Editing a nanobody against a DUF1858 domain-containing protein

Target, the DUF1858 domain-containing protein from Zhenpiania hominis: MKKITREMLVCDILDINPQLEEIFIAHGMNCMGCPGSNAETLADAAEGHDVDLKKLLEDLNKANEFQA

Starting nanobody (both chains are numbered sequentially): EVQLLESGGGLVQAGDSLRLSCAASGRTFITLIIGWFRQAPGKEREFVAAISPSSGRTYYADSVKGRFTISRDNAKNTVYLQMNSLKPEDTAIYYCAAAILEPGEDDDGNDIVIYWGQGTQVTVSS

A model of the two together, with the target as the first chain:
Amino acid sequence: MKKITREMLVCDILDINPQLEEIFIAHGMNCMGCPGSNAETLADAAEGHDVDLKKLLEDLNKANEFQA
Amino acid sequence: EVQLLESGGGLVQAGDSLRLSCAASGRTFITLIIGWFRQAPGKEREFVAAISPSSGRTYYADSVKGRFTISRDNAKNTVYLQMNSLKPEDTAIYYCAAAILEPGEDDDGNDIVIYWGQGTQVTVSS
């Protein structure tokens, strides 16, 4: 199981596990289909949406147990 | 707090169909993702199918696409897995699992918690 880190691109995270889009939505990051937003790191995306990166990482790694 | 209860497993012949159910119960909660995993003897647990209740989007492992259909009951936190054209290689314990959004310990937000059911056996004989 690949651990999700702050340096990973959002698009790569969603390529690994598309179900994780629900975690982003739960944190208020709803426009994840845009090419520009998918090309940024998790840390940059969290900053741009005023999201707590530590909490987001914890939730993503918990939900990543649902690997497709 | 939340309990997942699987049902519908059993012994069938190759080519048969089965329908699994997963009922979620407990205090107030929001289901973000709910789906099915399976584990055959001597193998790691693998993803089968999932649904996101809010969007209705469904996800399937390549090995079951076209044969299995996941759905949910509009009125309840119940998810179904319709398994058609079953093969001996589908033999496994099937687990329901869900990512649940629950109120946190304090007032600064909600927590995401992963719940697992106890499993239901599906056996497909040739």

Every structure and binding effect here is computed, with none measured.

1. Q: The starting nanobody is the first template, meaning the best design so far. Its Tyr59 (CDR2) rests against target Pro18 and Gln19, and its Asp111 (CDR3) forms a salt bridge with target Lys55. Say whether Tyr59Phe with Asp111Val raises binding. A: It doesn't; predicted binding is about flat, so the template stays. Phe59 keeps the ring contacts, while Val111 only grazes Lys55. Neither the hydroxyl nor the salt bridge seems essential.

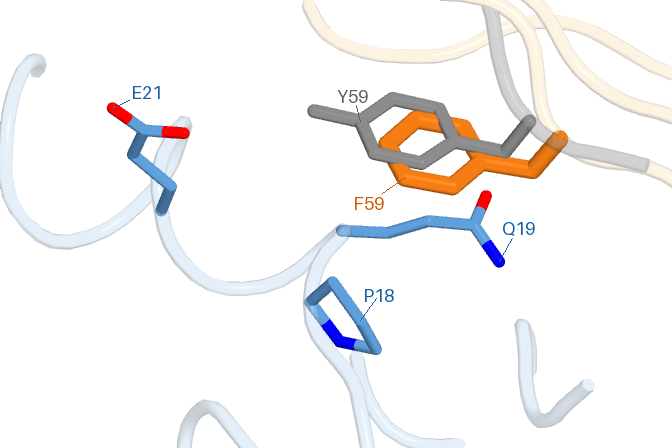
Tyr59Phe beside target Pro18, Gln19 and Glu21, with the old side chain gray, the new one orange and target residues blue. In every panel, a dashed line is a polar contact in that particular model; the text goes by what most predictions agree on, which may be fewer bonds.

2. Q: In CDR2, Ser52 contacts target Glu22 and Ser55 brushes it. CDR3's Ile112 lies against target Ile23 and Asp59, with a backbone hydrogen bond to Lys62. Should I worry that Ser52Thr, Ser55Leu and Ile112Tyr might wreck binding? A: Yes, binding is predicted to worsen, and the template stays. The variant cannot be placed reliably. Each edit adds bulk, so crowding is plausible.

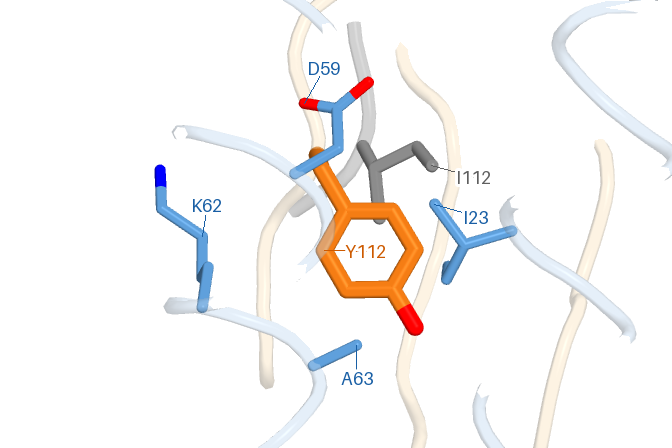
Ile112Tyr with target Ile23, Asp59, Lys62 and Ala63.

3. Q: CDR1's Ile33 sits against target Gln19, Glu22 and Phe66, and nanobody Ser52 also meets Glu22. Tag the Ile33Asp, Ser52Thr variant as better, worse or a tie. A: Far worse in prediction, and it is dropped. No dependable complex emerges. A carboxylate probably suits neither the Phe66 ring nor acidic Glu22, though Thr52 may share the blame.

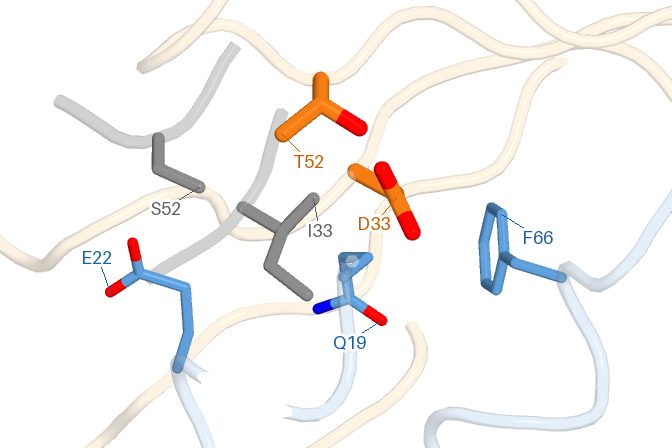
Ile33Asp and Ser52Thr with target Gln19, Glu22 and Phe66.

4. Q: CDR2's Arg57 forms a salt bridge with target Glu21, Tyr59 covers target Pro18 and Gln19, and CDR3's Ala99 grazes target Phe66. Which direction does binding move with Arg57Lys, Tyr59Arg and Ala99Ser? A: Downward in the model, so the template holds. The binding arrangement is uncertain. Losing the ring over Pro18 or putting a hydroxyl near Phe66 could each weaken nonpolar contact.

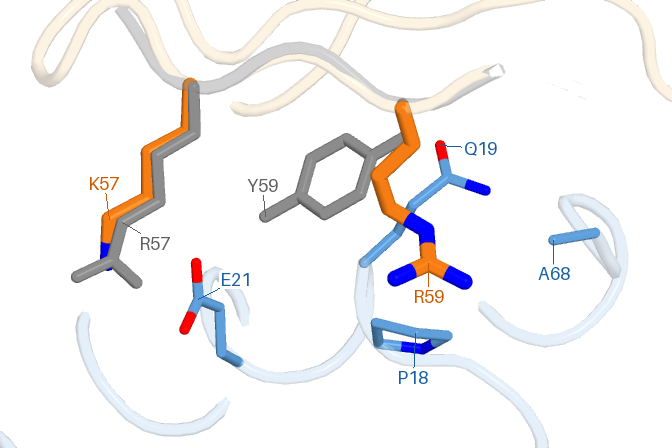
Tyr59Arg and Arg57Lys, overlaid on the template's pose, with target Pro18, Gln19, Glu21 and Ala68.

5. Q: Nanobody Ser52 touches target Glu22, and Arg57 pairs with target Glu21. Say whether Ser52Asp with Arg57Thr raises binding. A: It doesn't; it lowers predicted binding and is discarded. The geometry is unresolved, but adding a negative charge and removing a positive one beside these glutamates is likely unfavorable.

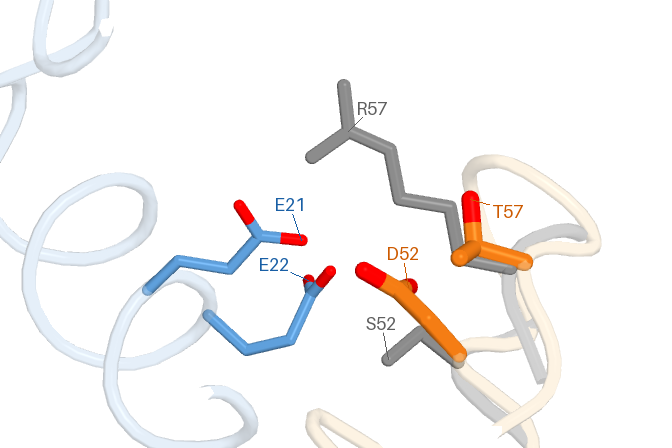
Ser52Asp and Arg57Thr, overlaid on the template's pose, with target Glu21 and Glu22.

6. Q: Nanobody Ser52 lies against target Glu22, while Ala99 just reaches target Phe66. I'm worried Ser52Gly with Ala99Val might wreck binding. Should I be? A: No, the pair is predicted to enhance it and gives the new template. Val99 settles against Phe66, and Gly52 hardly meets Glu22. Nanobody Ser55 and Tyr59 now hydrogen-bond to Glu22 in place of Ser54, while Ile112 loses its Ile23 contact and its backbone bond to Lys62. Fuller cover of Phe66 and more room at Glu22 may both help.

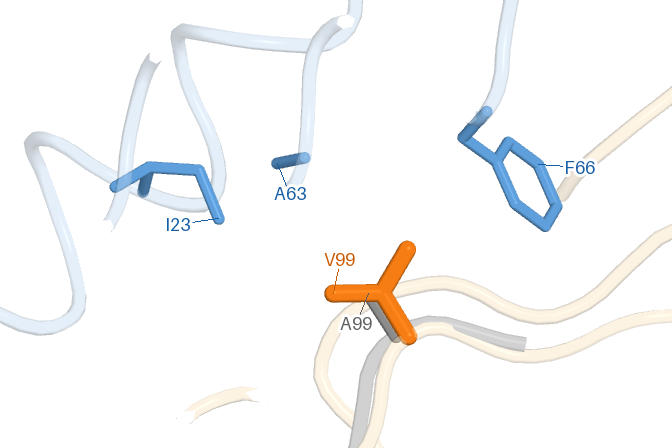
Ala99Val with target Ile23, Ala63 and Phe66.

7. Q: Nanobody Arg57 leans on target Glu21, and Ile112 on target Asp59 and Lys62. Is the Arg57Tyr, Ile112Lys variant better, worse or a tie? A: Much worse by computation, and the template stands. With no trustworthy structure, the likely costs are the positive charge lost near Glu21 and the one added beside Lys62.

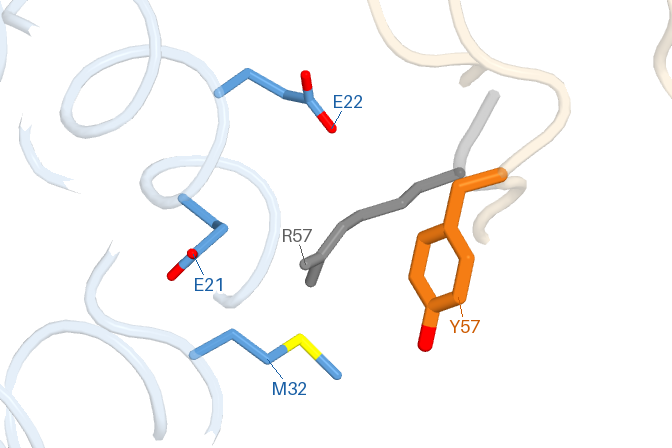
Arg57Tyr, overlaid on the template's pose, with target Glu21, Glu22 and Met32.

8. Q: Nanobody Ser55 hydrogen-bonds to target Glu22, and Ile112 contacts target Asp59 and Lys62. Which way does binding move with Ser55Arg and Ile112Val? A: Downward, the prediction says, so neither edit is kept. Arg55 gains a salt bridge to target Glu21 and touches Ile25, while Val112 holds the old contacts. Nanobody Tyr59 loses its bond to Glu22, Ser54 regains one, and framework Phe37 leaves target Gln67. These exchanges don't clearly explain the decline.

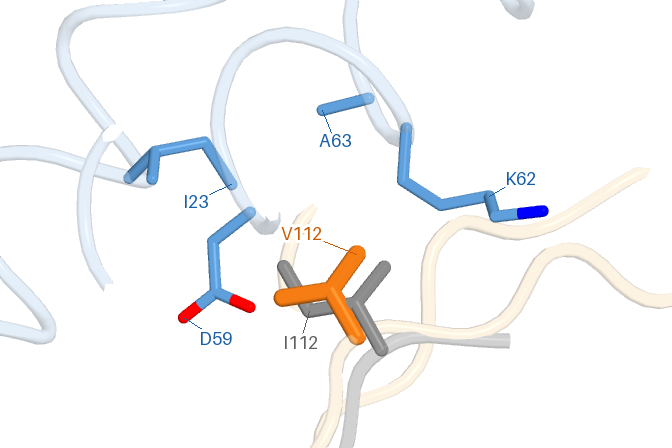
Ile112Val with target Ile23, Asp59, Lys62 and Ala63.

9. Q: Nanobody Ser55 bonds to target Glu22. In CDR3, Ala98 skims target Phe66, and Ile114 lies across Lys62, Glu65 and Phe66. Say whether Ser55Met, Ala98Arg and Ile114Val raise binding. A: They don't; predicted binding falls sharply, and the template remains. The pose is unreliable. Met55 lacks the bonding hydroxyl, Arg98 may crowd the Phe66 site, and Val114 may cover less of it.

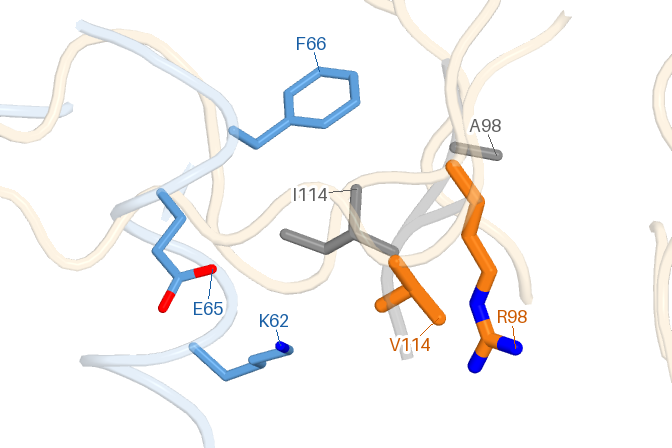
Ile114Val and Ala98Arg, overlaid on the template's pose, with target Lys62, Glu65 and Phe66.

10. Q: Nanobody Asp111 pairs with target Lys55, and Ile112 meets target Asp59 and Lys62. Should I fear for binding with Asp111Pro and Ile112Val? A: No, predicted binding hardly changes, and the template stays. Pro111 only brushes Lys55, Val112 keeps its neighbors, and nanobody Val99 adds contact with target Ala63. The salt bridge again looks dispensable.

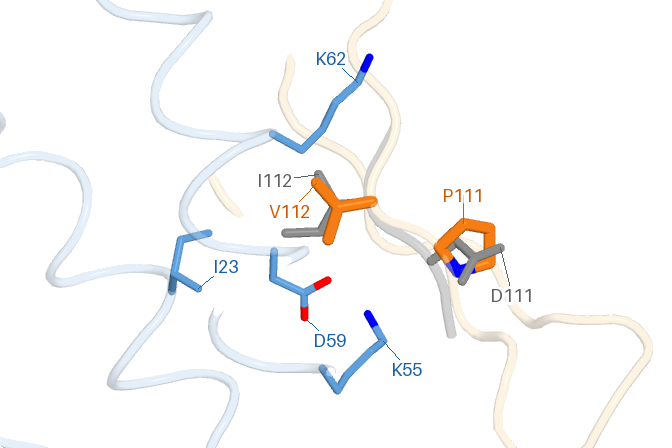
Ile112Val and Asp111Pro with target Ile23, Lys55, Asp59 and Lys62.

11. Q: CDR1's Leu32 touches target Ala26, while Tyr59 covers target Pro18 and Gln19 and hydrogen-bonds to Glu22. Tag the Leu32Tyr, Tyr59Lys variant: better, worse or tie? A: Far worse as modelled, so it is set aside. Its placement is uncertain. As with Arg59, losing the aromatic face may be costly, although Tyr32 could also be too bulky.

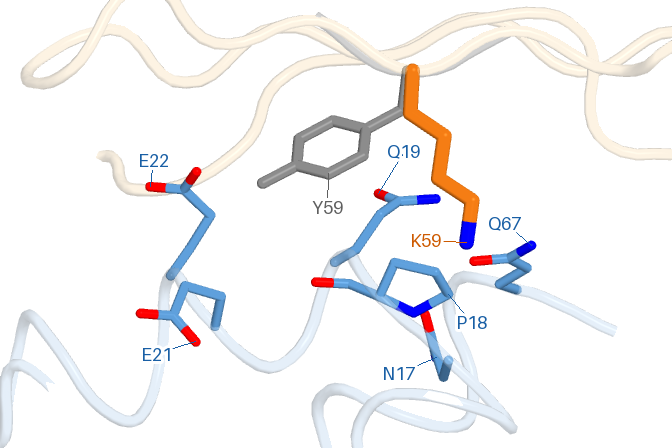
Tyr59Lys, overlaid on the template's pose, with target Asn17, Pro18, Gln19, Glu21, Glu22 and Gln67.

12. Q: CDR2's Pro53 makes no lasting target contact, and Ile112 rests on target Asp59 and Lys62. Where does binding go with Pro53Trp and Ile112Val? A: Upward in prediction, making this the template. Trp53 only skims target Glu22, and Val112 adds target Ala63. The backbones of nanobody Ser54 and Ser55 now bond to Glu22, and Ser54 meets Ile25. Tyr59 gives up its Glu22 bond, and framework Phe47 leaves target Gln19. Replacing proline may let CDR2 fit around Glu22, though neither edit is tested alone.

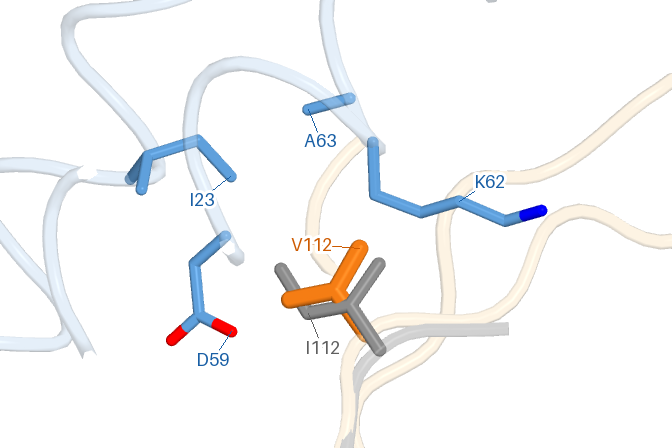
Ile112Val with target Ile23, Asp59, Lys62 and Ala63.

13. Q: Nanobody Leu32 lightly touches target Glu22, Ile23 and Ala26. Ser55 holds Glu22 by backbone and side chain, and CDR3's Val113 grazes target Lys62. Say whether Leu32Lys, Ser55Lys and Val113Trp raise binding. A: They don't; computed binding drops, and the template holds. Lys32 forms a salt bridge with Glu22, but Lys55 only brushes Glu21 and Glu22, and Trp113 stays marginal. New Glu22 bonds from nanobody Trp53 and Ser54 may not repay those lost with Ser55.

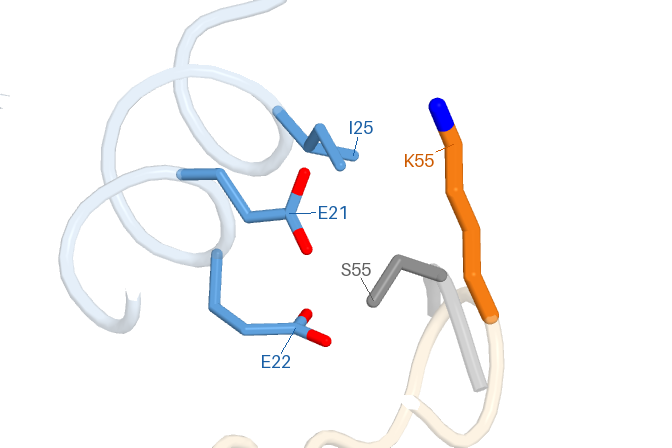
Ser55Lys with target Glu21, Glu22 and Ile25.

14. Q: CDR2's Ala50 just reaches target Gln19 and Phe66, while Ser54 touches target Ile25 and bonds to Glu22 through its backbone. I'm worried about Ala50Lys with Ser54Ala. Should I be? A: Yes, binding is expected to weaken, and the variant is dropped. Ala54 retains the serine's contacts, and Lys50 hydrogen-bonds to Gln19 and presses against it and Phe66. The contacts don't explain the loss; burying an unpaired charge might.

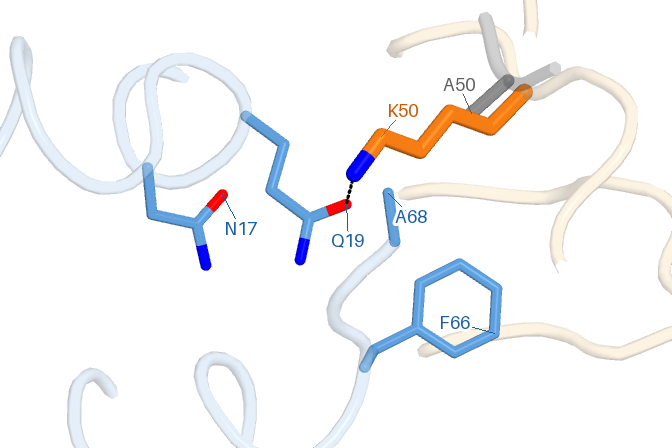
Ala50Lys with target Asn17, Gln19, Phe66 and Ala68.

15. Q: In CDR3, Ala97 sits against target Phe66, while Ile100 and Gly104 have no stable target contacts. Does Ala97Gly with Ile100Val and Gly104Ser come out better, worse or tied? A: Better in the model, and it becomes the template. Gly97 scarcely meets Phe66, and Val100 and Ser104 still make no steady contact. Framework Trp116 now reaches Phe66, and nanobody Tyr59 bonds to the backbone of target Pro18. Removing a methyl may let the rings meet, but the credit cannot be divided.

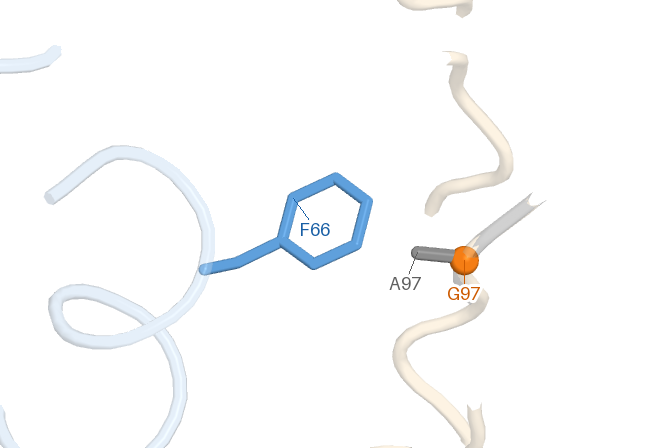
Ala97Gly with target Phe66.

16. Q: Nanobody Ser55 hydrogen-bonds to target Glu21 and Glu22, Asp111 pairs with target Lys55, and Val113 has no regular partner. Which direction does binding move with Ser55Arg, Asp111Val and Val113Asp? A: Nowhere; predicted binding stays roughly flat, and the template is retained. Arg55 forms a salt bridge with Glu21, touches Ile25 and bonds to the backbone of target Asn30, while nanobody Ser54 adds a bond to Glu22. Val111 skims Lys55 and Asp59, and Asp113 skims Lys62. Gains and losses may cancel.

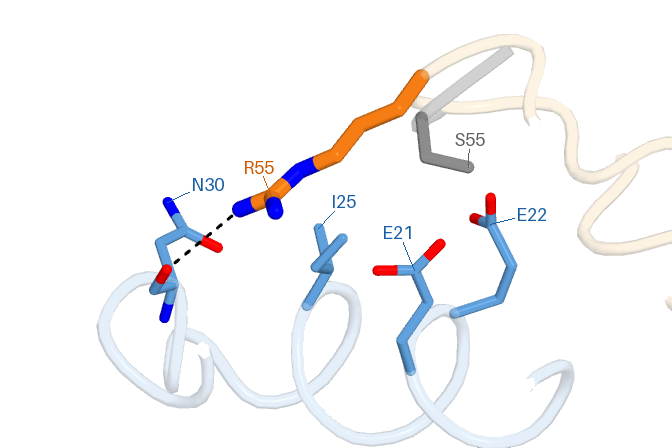
Ser55Arg with target Glu21, Glu22, Ile25 and Asn30.

The best design is variant 15, carrying Ser52Gly, Pro53Trp, Ala97Gly, Ala99Val, Ile100Val, Gly104Ser and Ile112Val. It is predicted to bind far better than the start, with a confidently modelled interface.

Final sequence: EVQLLESGGGLVQAGDSLRLSCAASGRTFITLIIGWFRQAPGKEREFVAAIGWSSGRTYYADSVKGRFTISRDNAKNTVYLQMNSLKPEDTAIYYCGAVVLEPSEDDDGNDVVIYWGQGTQVTVSS

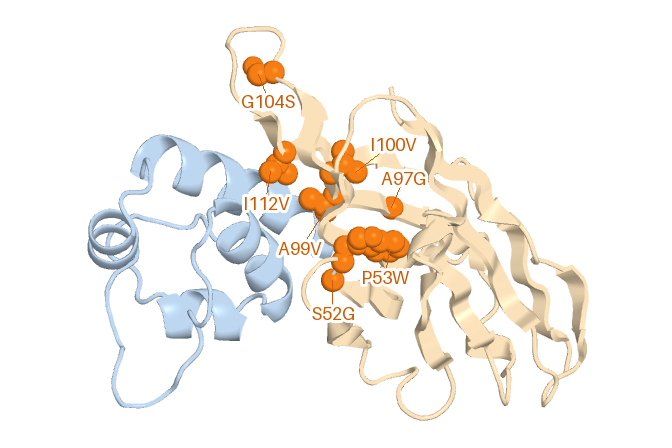
The final complex, target pale blue and nanobody pale orange, with side chains that differ from the start as orange spheres.

The predictions favor a nonpolar surround for target Phe66, built from nanobody Ile33, Phe37, Val99, Ile114 and Trp116, with little bulk at position 97. At target Glu21 and Glu22, they favor Arg57 and hydrogen bonds from the Ser54 and Ser55 turn, with glycine at 52. Target Pro18 and Gln19 suit an aromatic ring at nanobody 59, and the helix bearing target Asp59, Lys62 and Ala63 suits a compact hydrophobic residue at 112. The salt bridge to target Lys55 appears optional.

Since edits always come in combination, the cautions are inferences. The predictions argue against charges at nanobody 33, 50, 59 and 98, threonine or aspartate at 52, tyrosine or lysine at 112, and replacing Arg57. Long side chains at 55 never feature in a predicted improvement, even when they add a salt bridge.